# Editing a minibinder against an NAD(P)-binding domain-containing protein

The target is an NAD(P)-binding domain-containing protein from Subsaximicrobium wynnwilliamsii.

Target sequence: MLTFKIVENRKEKNIKRIISLSGGGLPFPEKDKPKFADKLIRTIMKIVVPKILNDAIKHHEILKSSGLNWTIVRGPRLTNDAKTGTYRVGWVGVNAGMKVSRADLADFILSQVDDEKFNFQMPFVSI

Starting binder: SNALIDLILGRGPDGKPRPGSESSIIILKELIRVQKERMRAAGDDSPAAKENLRMLKEKLAEYQRELAQ

Co-folded model of the target and the binder:
């Protein structure tokens, strides 16, 4: 599993914070309140891309036990719209929209480098 | 900052990029652009900021190589 090698590399470099990107199919039951559409998307992912979903789940499990200060950013359907700097941050089914631009997603990911608000959490970013 | 960025989108069972890698490449390019902008705006020339930029560029090159196959 590639994630274990990534964690070992960060520890060798004395890097204590990691920010990862995943999709809305990765569950965060502590905060998510999935609606029917969200549950349908997760079921479809289990059928169509089961290894991608399973790798995302294992990635989260390894980070949880790593001792690293992690955040996994999630998003809905990605667009190529221009960066706005104005987006919602919530959870699956909570303060969440149906799309986000790749530019706004990148902006939020980089904002998490020095921000501790979402340590050990999986915020869902959308417009 | 000691943070590193990682992407798990577009990987196959062997951990190599798959269909969807074009989306990951676009995201990596946006991350690199925004990282440079933030470094310039804050005057951040720290080893951590430079390492994050280097790692983003390396990951972009990895995805581009795999997509070209």
């Amino acid at each position: 599993m590639l994630t274990f090698k990534i964690v070992e590399n960060r520890k060798e470099k004395n890097i204590k914070r990691i920010i990862s990107l995943s999709g809305g199919g990765l569950p965060f039951p502590e905060k998510d309140k999935p609606k029917f559409a969200d549950k349908l998307i997760r079921t479809i992912m289990k059928i169509v891309v089961p290894k991608i979903l399973n790798d995302a789940i294992k990635h989260h499990e390894i980070l949880k036990s790593s001792g690293l200060n992690w955040t996994i950013v999630r998003g809905p359907r990605l667009t190529n719209d221009a960066k706005t700097g104005t987006y919602r941050v919530g959870w699956v089914g909570v303060n969440a929209g149906m799309k986000v631009s790749r530019a706004d997603l990148a902006d939020f990911i980089l904002s998490q480098v020095d921000d501790e608000k979402f340590n050990f959490q999986m915020p869902f970013v959308s417009i | 900052s000691n943070a590193l960025i990682d992407l798990i989108l577009g990987r196959g069972p062997d951990g190599k990029p798959r269909p969807g890698s074009e989306s990951s490449i676009i995201i990596l390019k946006e991350l690199i652009r925004v990282q440079k902008e933030r470094m310039r705006a804050a005057g951040d020339d720290s080893p951590a900021a430079k390492e994050n930029l280097r790692m983003l560029k390396e990951k972009l090159a990895e995805y581009q190589r795999e997509l070209a196959q």

Every structure here is modelled, and every verdict on binding is a prediction from those models rather than a measurement.

## Asn2Ala and Glu30Val

Q: How does a mutant with Asn2Ala near the N-terminus and Glu30Val in the first helix fare?

A: It is predicted to be very damaging. The binder adopts a different pose, and neither new residue holds a steady contact. Asn2 only grazed target Arg17, but Glu30 rested on target Ala103, perhaps the costlier contact to lose.

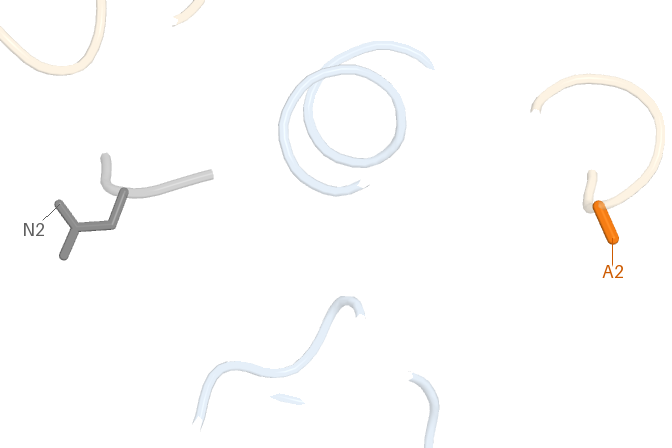
Asn2Ala, with the old binder overlaid on the new pose: old side chains are gray, new ones orange and target residues blue, though none is close enough to appear here. Each close-up shows one of several predicted models, with close polar atoms joined by dashes; the description keeps to bonds found in a majority of the models.

## Ala3Asp and Arg38Tyr

Q: What comes of Ala3Asp in the opening loop and Arg38Tyr in the first helix?

A: A large predicted loss, with no reliable pose. Ala3 only brushed target Arg17, whereas Arg38 formed a salt bridge with target Asp107 and lay against Leu110. Tyrosine cannot supply that charge, a plausible cause.

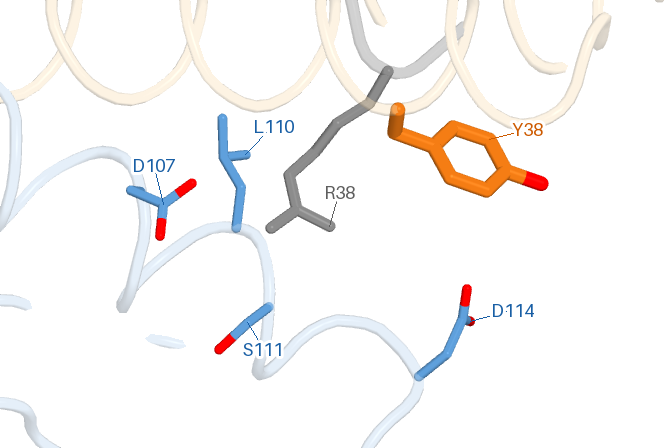
Arg38Tyr, overlaid on the earlier pose, near target Asp107 and Leu110.

## Asp6Glu and Gln35Glu

Q: What happens with Asp6Glu in the strand and Gln35Glu in the first helix?

A: The pair is predicted to be very harmful, and the binder finds no convincing placement. Asp6 made a backbone hydrogen bond with target Ile19, and Gln35 touched target Leu110. Both glutamates may put charge against greasy surfaces.

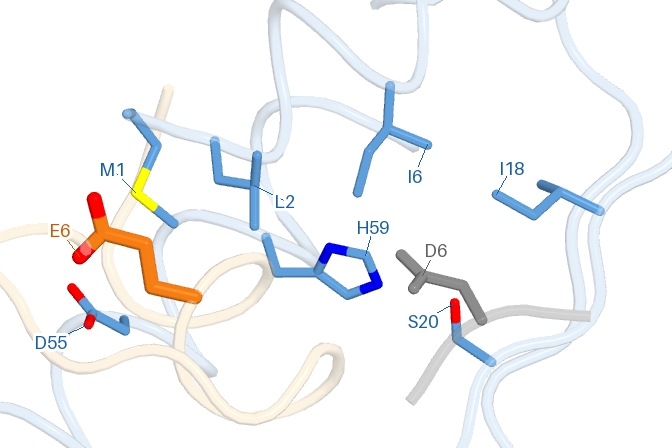
Asp6Glu, overlaid on the earlier pose, near target Ile6, Ile18 and Ser20.

## Ala3Ile and Val34Ala

Q: How do Ala3Ile and the first-helix edit Val34Ala work together?

A: They are predicted to be damaging. Alanine keeps little of valine's contact with target Leu110, while Ile3 reaches target Leu78 in a shifted pose. Binder residues 6 and 8 lose their backbone bonds to target Ile19 and Leu21, which probably outweighs the new contact.

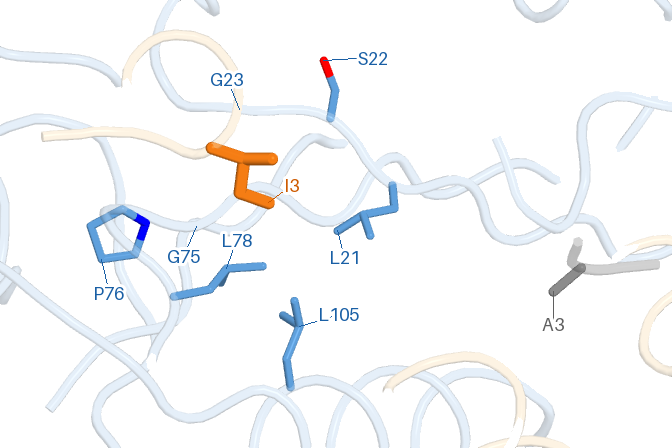
Ala3Ile, with the old binder overlaid on the new pose, near target Leu21 and Leu78.

## Leu4Phe and Ile27Ala

Q: What about Leu4Phe in the strand with Ile27Ala in the first helix?

A: The predicted loss is large, and no dependable pose emerges. Leu4 bonded through its backbone to target Arg17, and Ile27 leaned on target Arg102. Alanine may leave a gap there, but the two effects cannot be separated.

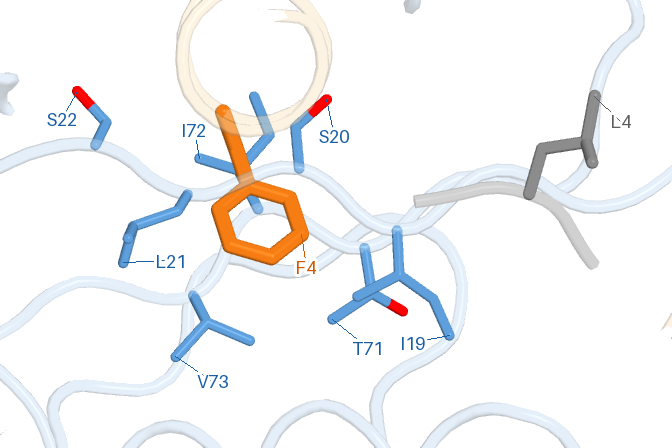
Leu4Phe, overlaid on the earlier pose, near target Ile19, Ser20 and Leu21.

## Ser23Asp and Leu31Ile

Q: How do Ser23Asp and Leu31Ile, both in the first helix, turn out?

A: This mutant is predicted to be harmful. Asp23 turns serine's hydrogen bond with target Arg102 into a salt bridge, and Ile31 keeps leucine's partners, target Ala106, Ile109 and Leu110. These contacts do not explain the loss.

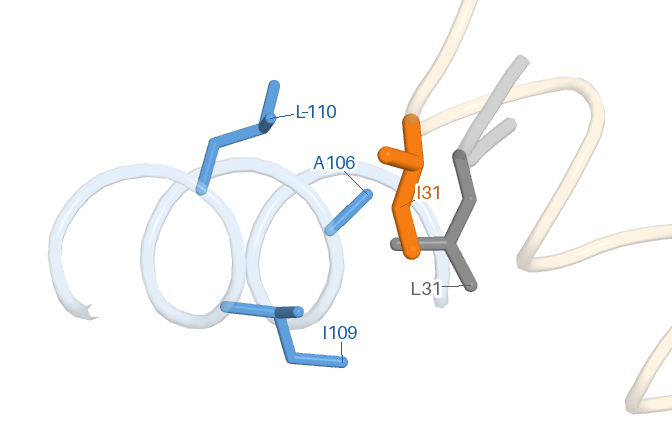
Leu31Ile beside target Ala106, Ile109 and Leu110.

## Leu4Glu and Glu30Trp

Q: What follows from Leu4Glu in the strand and Glu30Trp in the first helix?

A: The combination is predicted to be severely damaging. The pose shifts, residue 4 loses its backbone bond to target Arg17, and residue 30 leaves target Ala103. Glutamate may suit the strand poorly, or tryptophan may be too bulky.

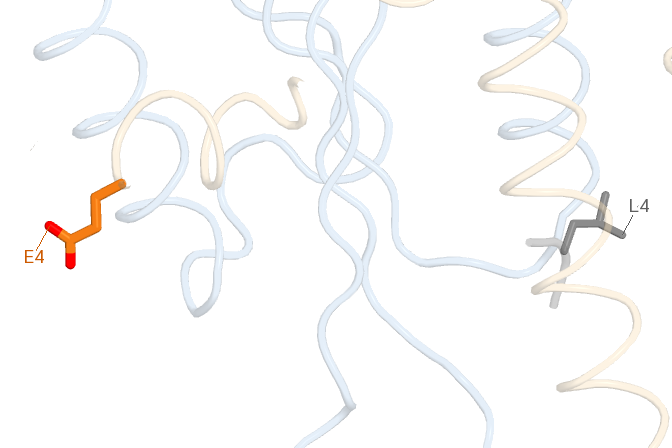
Leu4Glu, with the old binder overlaid on the new pose and no target residue close enough to draw.

## Asp6Val and Ile26Gln

Q: What do Asp6Val in the strand and Ile26Gln in the first helix bring?

A: They are predicted to be advantageous, and both carry forward in the best design so far. Val6 keeps the backbone bond to target Ile19, adds one to Leu21, and nestles against target Ile6, Ile18 and Ser20. Valine favors strands and suits these largely nonpolar neighbors, making it the likelier contributor, though it is not tested alone. Gln26 touches target Arg102 as isoleucine did. Binder Glu30 and Val34 also gain contacts with target Arg102 and Asp107, respectively.

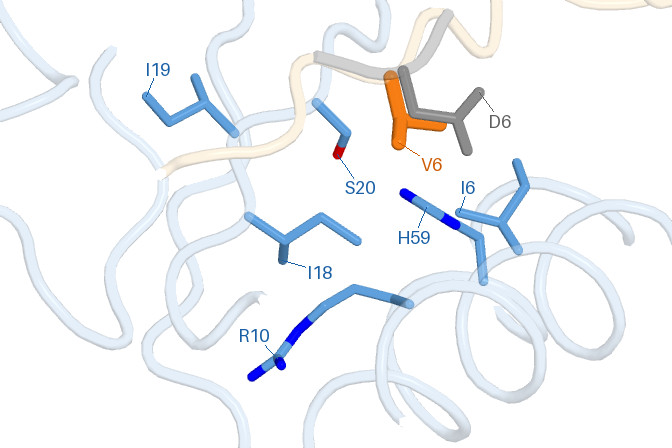
Asp6Val among target Ile6, Ile18, Ile19 and Ser20.

## Pro17Phe and Glu30Met

Q: How does the binder take Pro17Phe in a loop and Glu30Met in the first helix?

A: The pair is predicted to be tolerated, but is not kept. Phe17 only skims target Asp55, as proline did. Met30 retains target Arg102 and Ala103 and adds Ala106, suggesting that a flexible, uncharged side chain can stand in for glutamate.

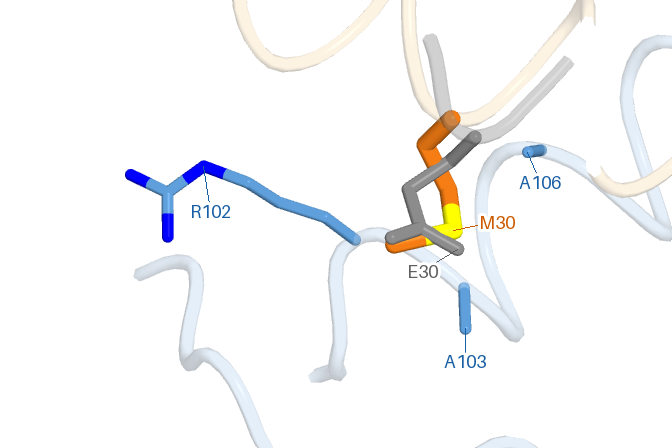
Glu30Met beside target Arg102, Ala103 and Ala106.

## Ile5Asp and Val34Gln

Q: What is the effect of Ile5Asp in the strand with Val34Gln in the first helix?

A: Little change is predicted, and neither edit is kept. Asp5 gives up target Ile109, and binder Leu4 loses its backbone bond to target Arg17. Gln34 leaves target Leu110 but touches Lys83 and Ala106 and hydrogen-bonds to the backbone of Ala103 and Asp107. The helix's gains may offset the strand's losses.

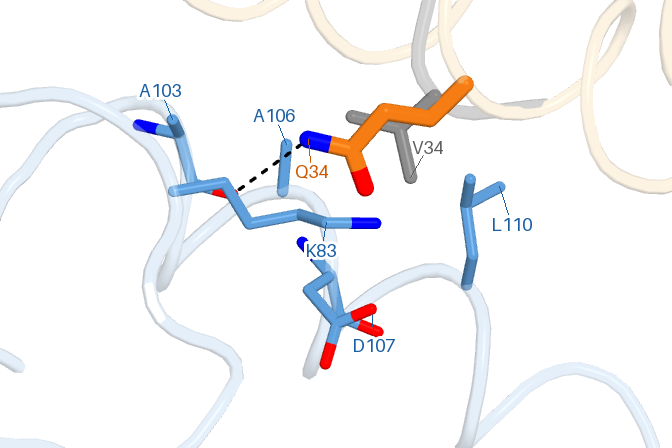
Val34Gln with target Lys83, Ala103, Ala106, Asp107 and Leu110.

## Leu4Phe and Ile27Val

Q: How does Leu4Phe do alongside Ile27Val?

A: This mutant is predicted to be harmless, though the best design so far stays unchanged. Phe4 preserves the backbone bonds to target Arg17 and Ile19, trading a contact with Arg10 for target Ile6 and Ile15. Val27 loses target Leu78 but holds Leu21 and Arg102. Phenylalanine can therefore fit, at least in this background.

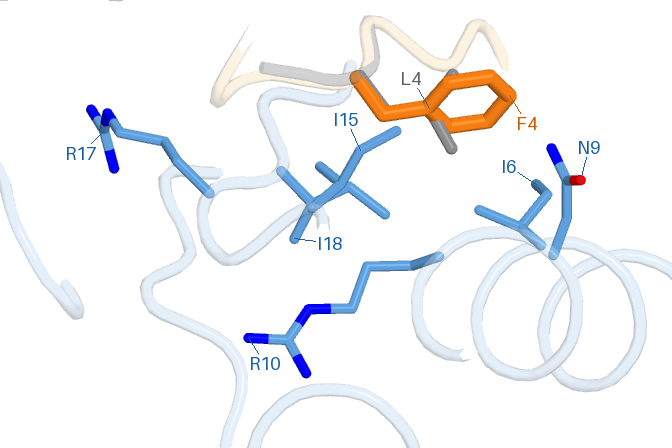
Leu4Phe near target Ile6, Arg10, Ile15 and Arg17.

## Leu9Arg and Asn52Arg

Q: What results from Leu9Arg in a loop and Asn52Arg in the second helix?

A: A predicted gain, and both edits join the best design so far. Asn52 scarcely reached target Val113, whereas the longer Arg52 lies against it and forms a salt bridge with Asp114. Binder Arg38 adds a hydrogen bond to the backbone of target Asp107. Arg9 gives up leucine's contact with target Leu21 and finds no steady partner, so Arg52 seems the likelier source of the gain.

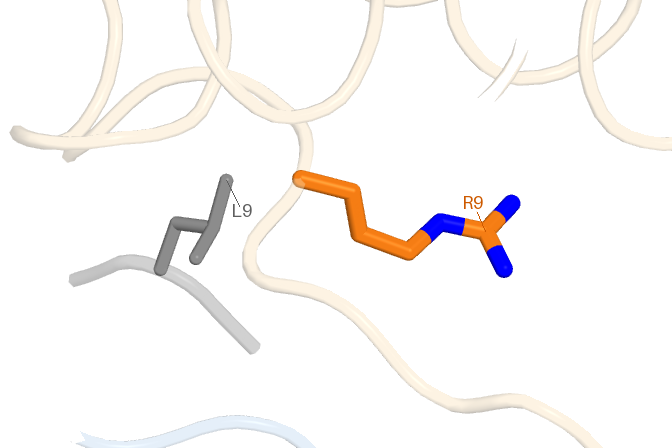
Leu9Arg, with the old binder overlaid on the new pose and no target residue within drawing range.

## Leu4Phe and Leu56Tyr

Q: What happens when Leu4Phe accompanies Leu56Tyr in the second helix?

A: The mutant is predicted to be very harmful. Phe4 keeps its backbone bonds while swapping target Ile15 for Arg10, and Tyr56 presses on target Leu110, which leucine only grazed. The contacts offer no clear explanation. Since Phe4 was tolerated in one earlier pairing, tyrosine's bulk is a suspect.

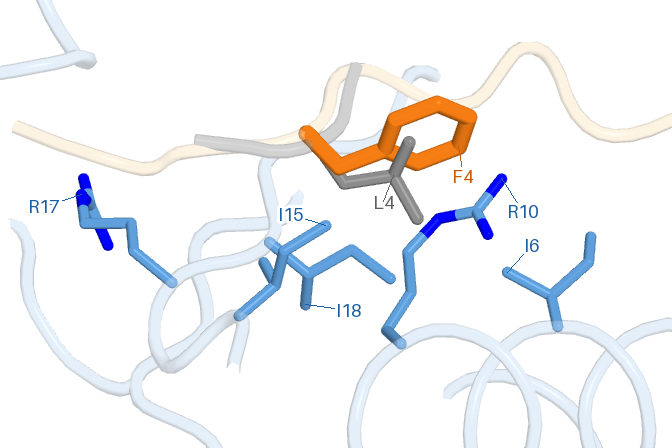
Leu4Phe near target Arg10, Ile15 and Arg17.

## Ile5Asp and Ser23Thr

Q: How does Ile5Asp fare with Ser23Thr in the first helix?

A: A large loss is predicted. The pose shifts, Asp5 loses target Ile109, and Thr23 touches target Leu2 instead of hydrogen-bonding to Arg102. Binder Leu4 again loses its bond to target Arg17. Asp5 may loosen the strand, this time without Gln34 to compensate.

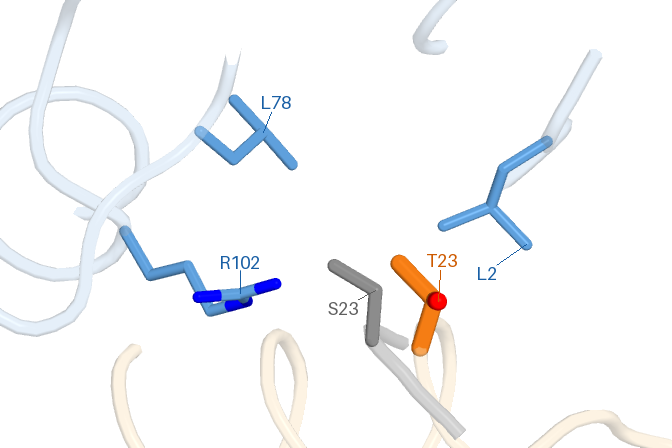
Ser23Thr with target Leu2, Leu78 and Arg102.

## Glu30Asp and Glu66Arg

Q: What do Glu30Asp in the first helix and Glu66Arg in the second do?

A: They are predicted to be damaging. Asp30 forms a salt bridge with target Arg102 but leaves Ala103, while binder Ser23 and Arg38 lose hydrogen bonds to target Arg102 and Asp107. Residue 66 has no steady contact either way. The shorter aspartate may win its bridge at its neighbors' expense.

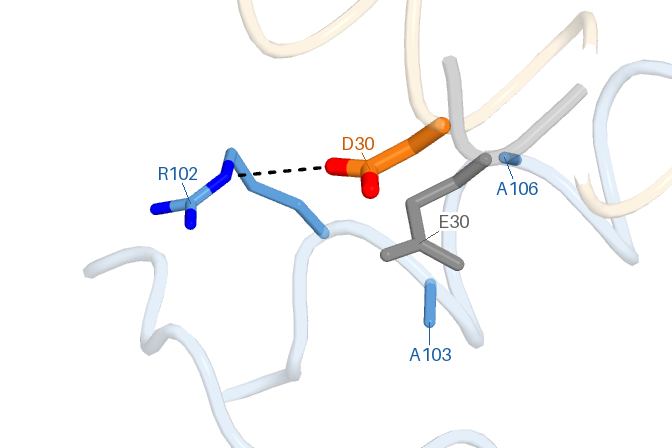
Glu30Asp beside target Arg102, Ala103 and Ala106.

## Ala3Asn and Leu7Ala

Q: What about Ala3Asn and Leu7Ala, on either side of the strand?

A: The result is a predicted loss. Ala3 sat against target Arg17 and Val113, and Leu7 against target Leu21. Their replacements only brush the target's N-terminal stretch in a shifted pose, and binder Leu4 loses its backbone bonds. These nonpolar flanks may help hold the strand in place.

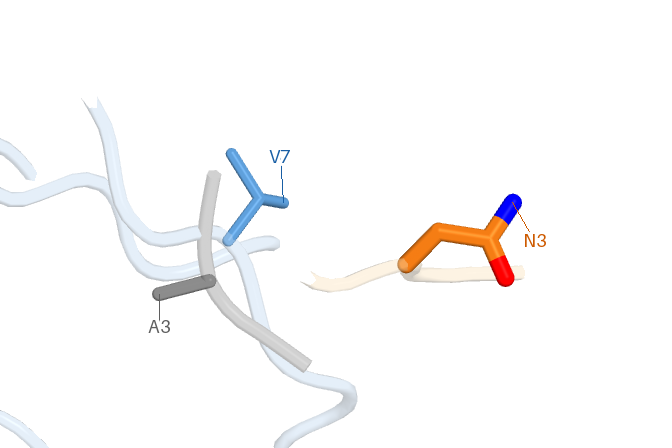
Ala3Asn, with the old binder overlaid on the new pose, near target Val7.

## Leu7Ser and Leu31Arg

Q: How does the binder respond to Leu7Ser in a loop and Leu31Arg in the first helix?

A: The pair is predicted to be highly damaging, leaving no trustworthy pose. Leu7 covered target Leu21, and Leu31 fitted against target Ala106, Ile109 and Leu110. Serine offers little nonpolar surface and arginine would be costly to bury, so either could be responsible.

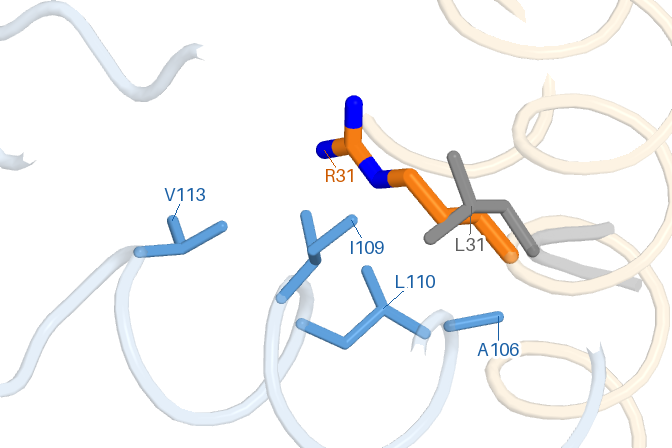
Leu31Arg, overlaid on the earlier pose, near target Ala106, Ile109, Leu110 and Val113.

## Glu30His and Arg52Ile

Q: What comes of Glu30His in the first helix and Arg52Ile in the second?

A: They are predicted to be tolerated, and are not kept. His30 retains target Arg102 and Ala103. Ile52 still touches target Val113 but cannot bridge to Asp114, and binder Arg38 loses its bonds to target Asp107. Binder Ile5 gains target Leu110, so nonpolar contact may make up for the lost charge pairs.

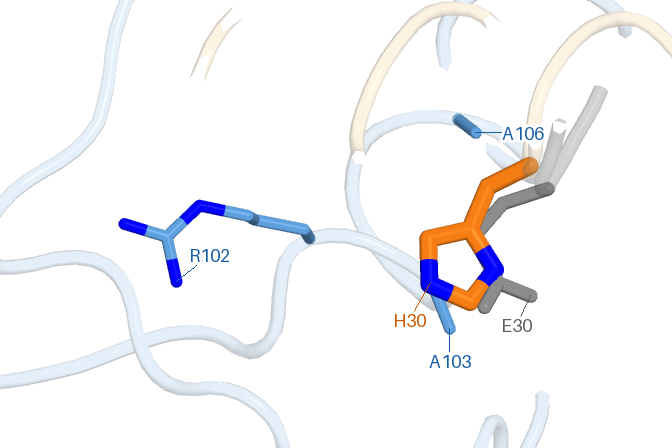
Glu30His beside target Arg102, Ala103 and Ala106.

## The best design overall

The best design carries Asp6Val, Leu9Arg, Ile26Gln and Asn52Arg. It shows a large predicted gain over the start, with a confidently modelled interface.

Final binder: SNALIVLIRGRGPDGKPRPGSESSIQILKELIRVQKERMRAAGDDSPAAKERLRMLKEKLAEYQRELAQ

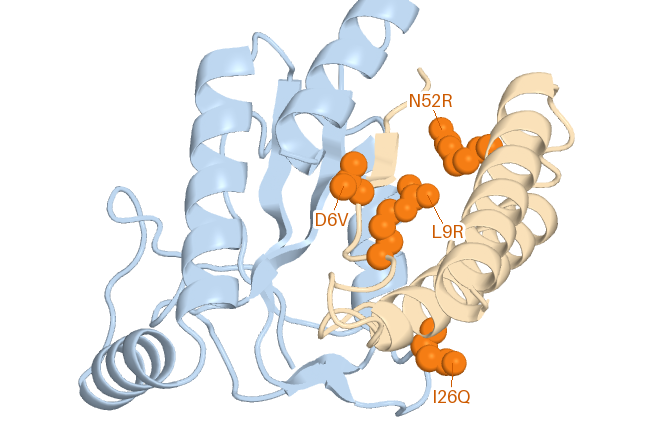
The final complex, with the target pale blue, the binder pale orange and side chains that differ from the start as orange spheres.

## What this target wants

The predictions favor a binder strand paired through its backbone with target Arg17 and Ile19. Its preferred side chains are nonpolar: Leu4 against target Ile15, Ile5 against target Ile109, and Val6 against target Ile6 and Ile18, flanked by a small Ala3 and by Leu7 on target Leu21.

On the binder's first helix, they favor Leu31 against target Ala106, Ile109 and Leu110, with Val34 also on Leu110. Target Arg102 suits a hydrogen-bonding Ser23 and a branched, nonpolar residue 27. Glutamate, methionine or histidine can serve at binder position 30. At the rim, binder Glu37, Arg38 and Arg52 pair with target Lys83, Asp107 and Asp114, although the last two bridges appear dispensable in one mutant.

The models generally disfavor acidic residues in the strand, charge at position 31, and shrinking residues 7, 27 or 34 to alanine. An added salt bridge to target Arg102, from aspartate at 23 or 30, accompanies a predicted loss both times. Because every mutant combines two edits, these preferences remain inferences.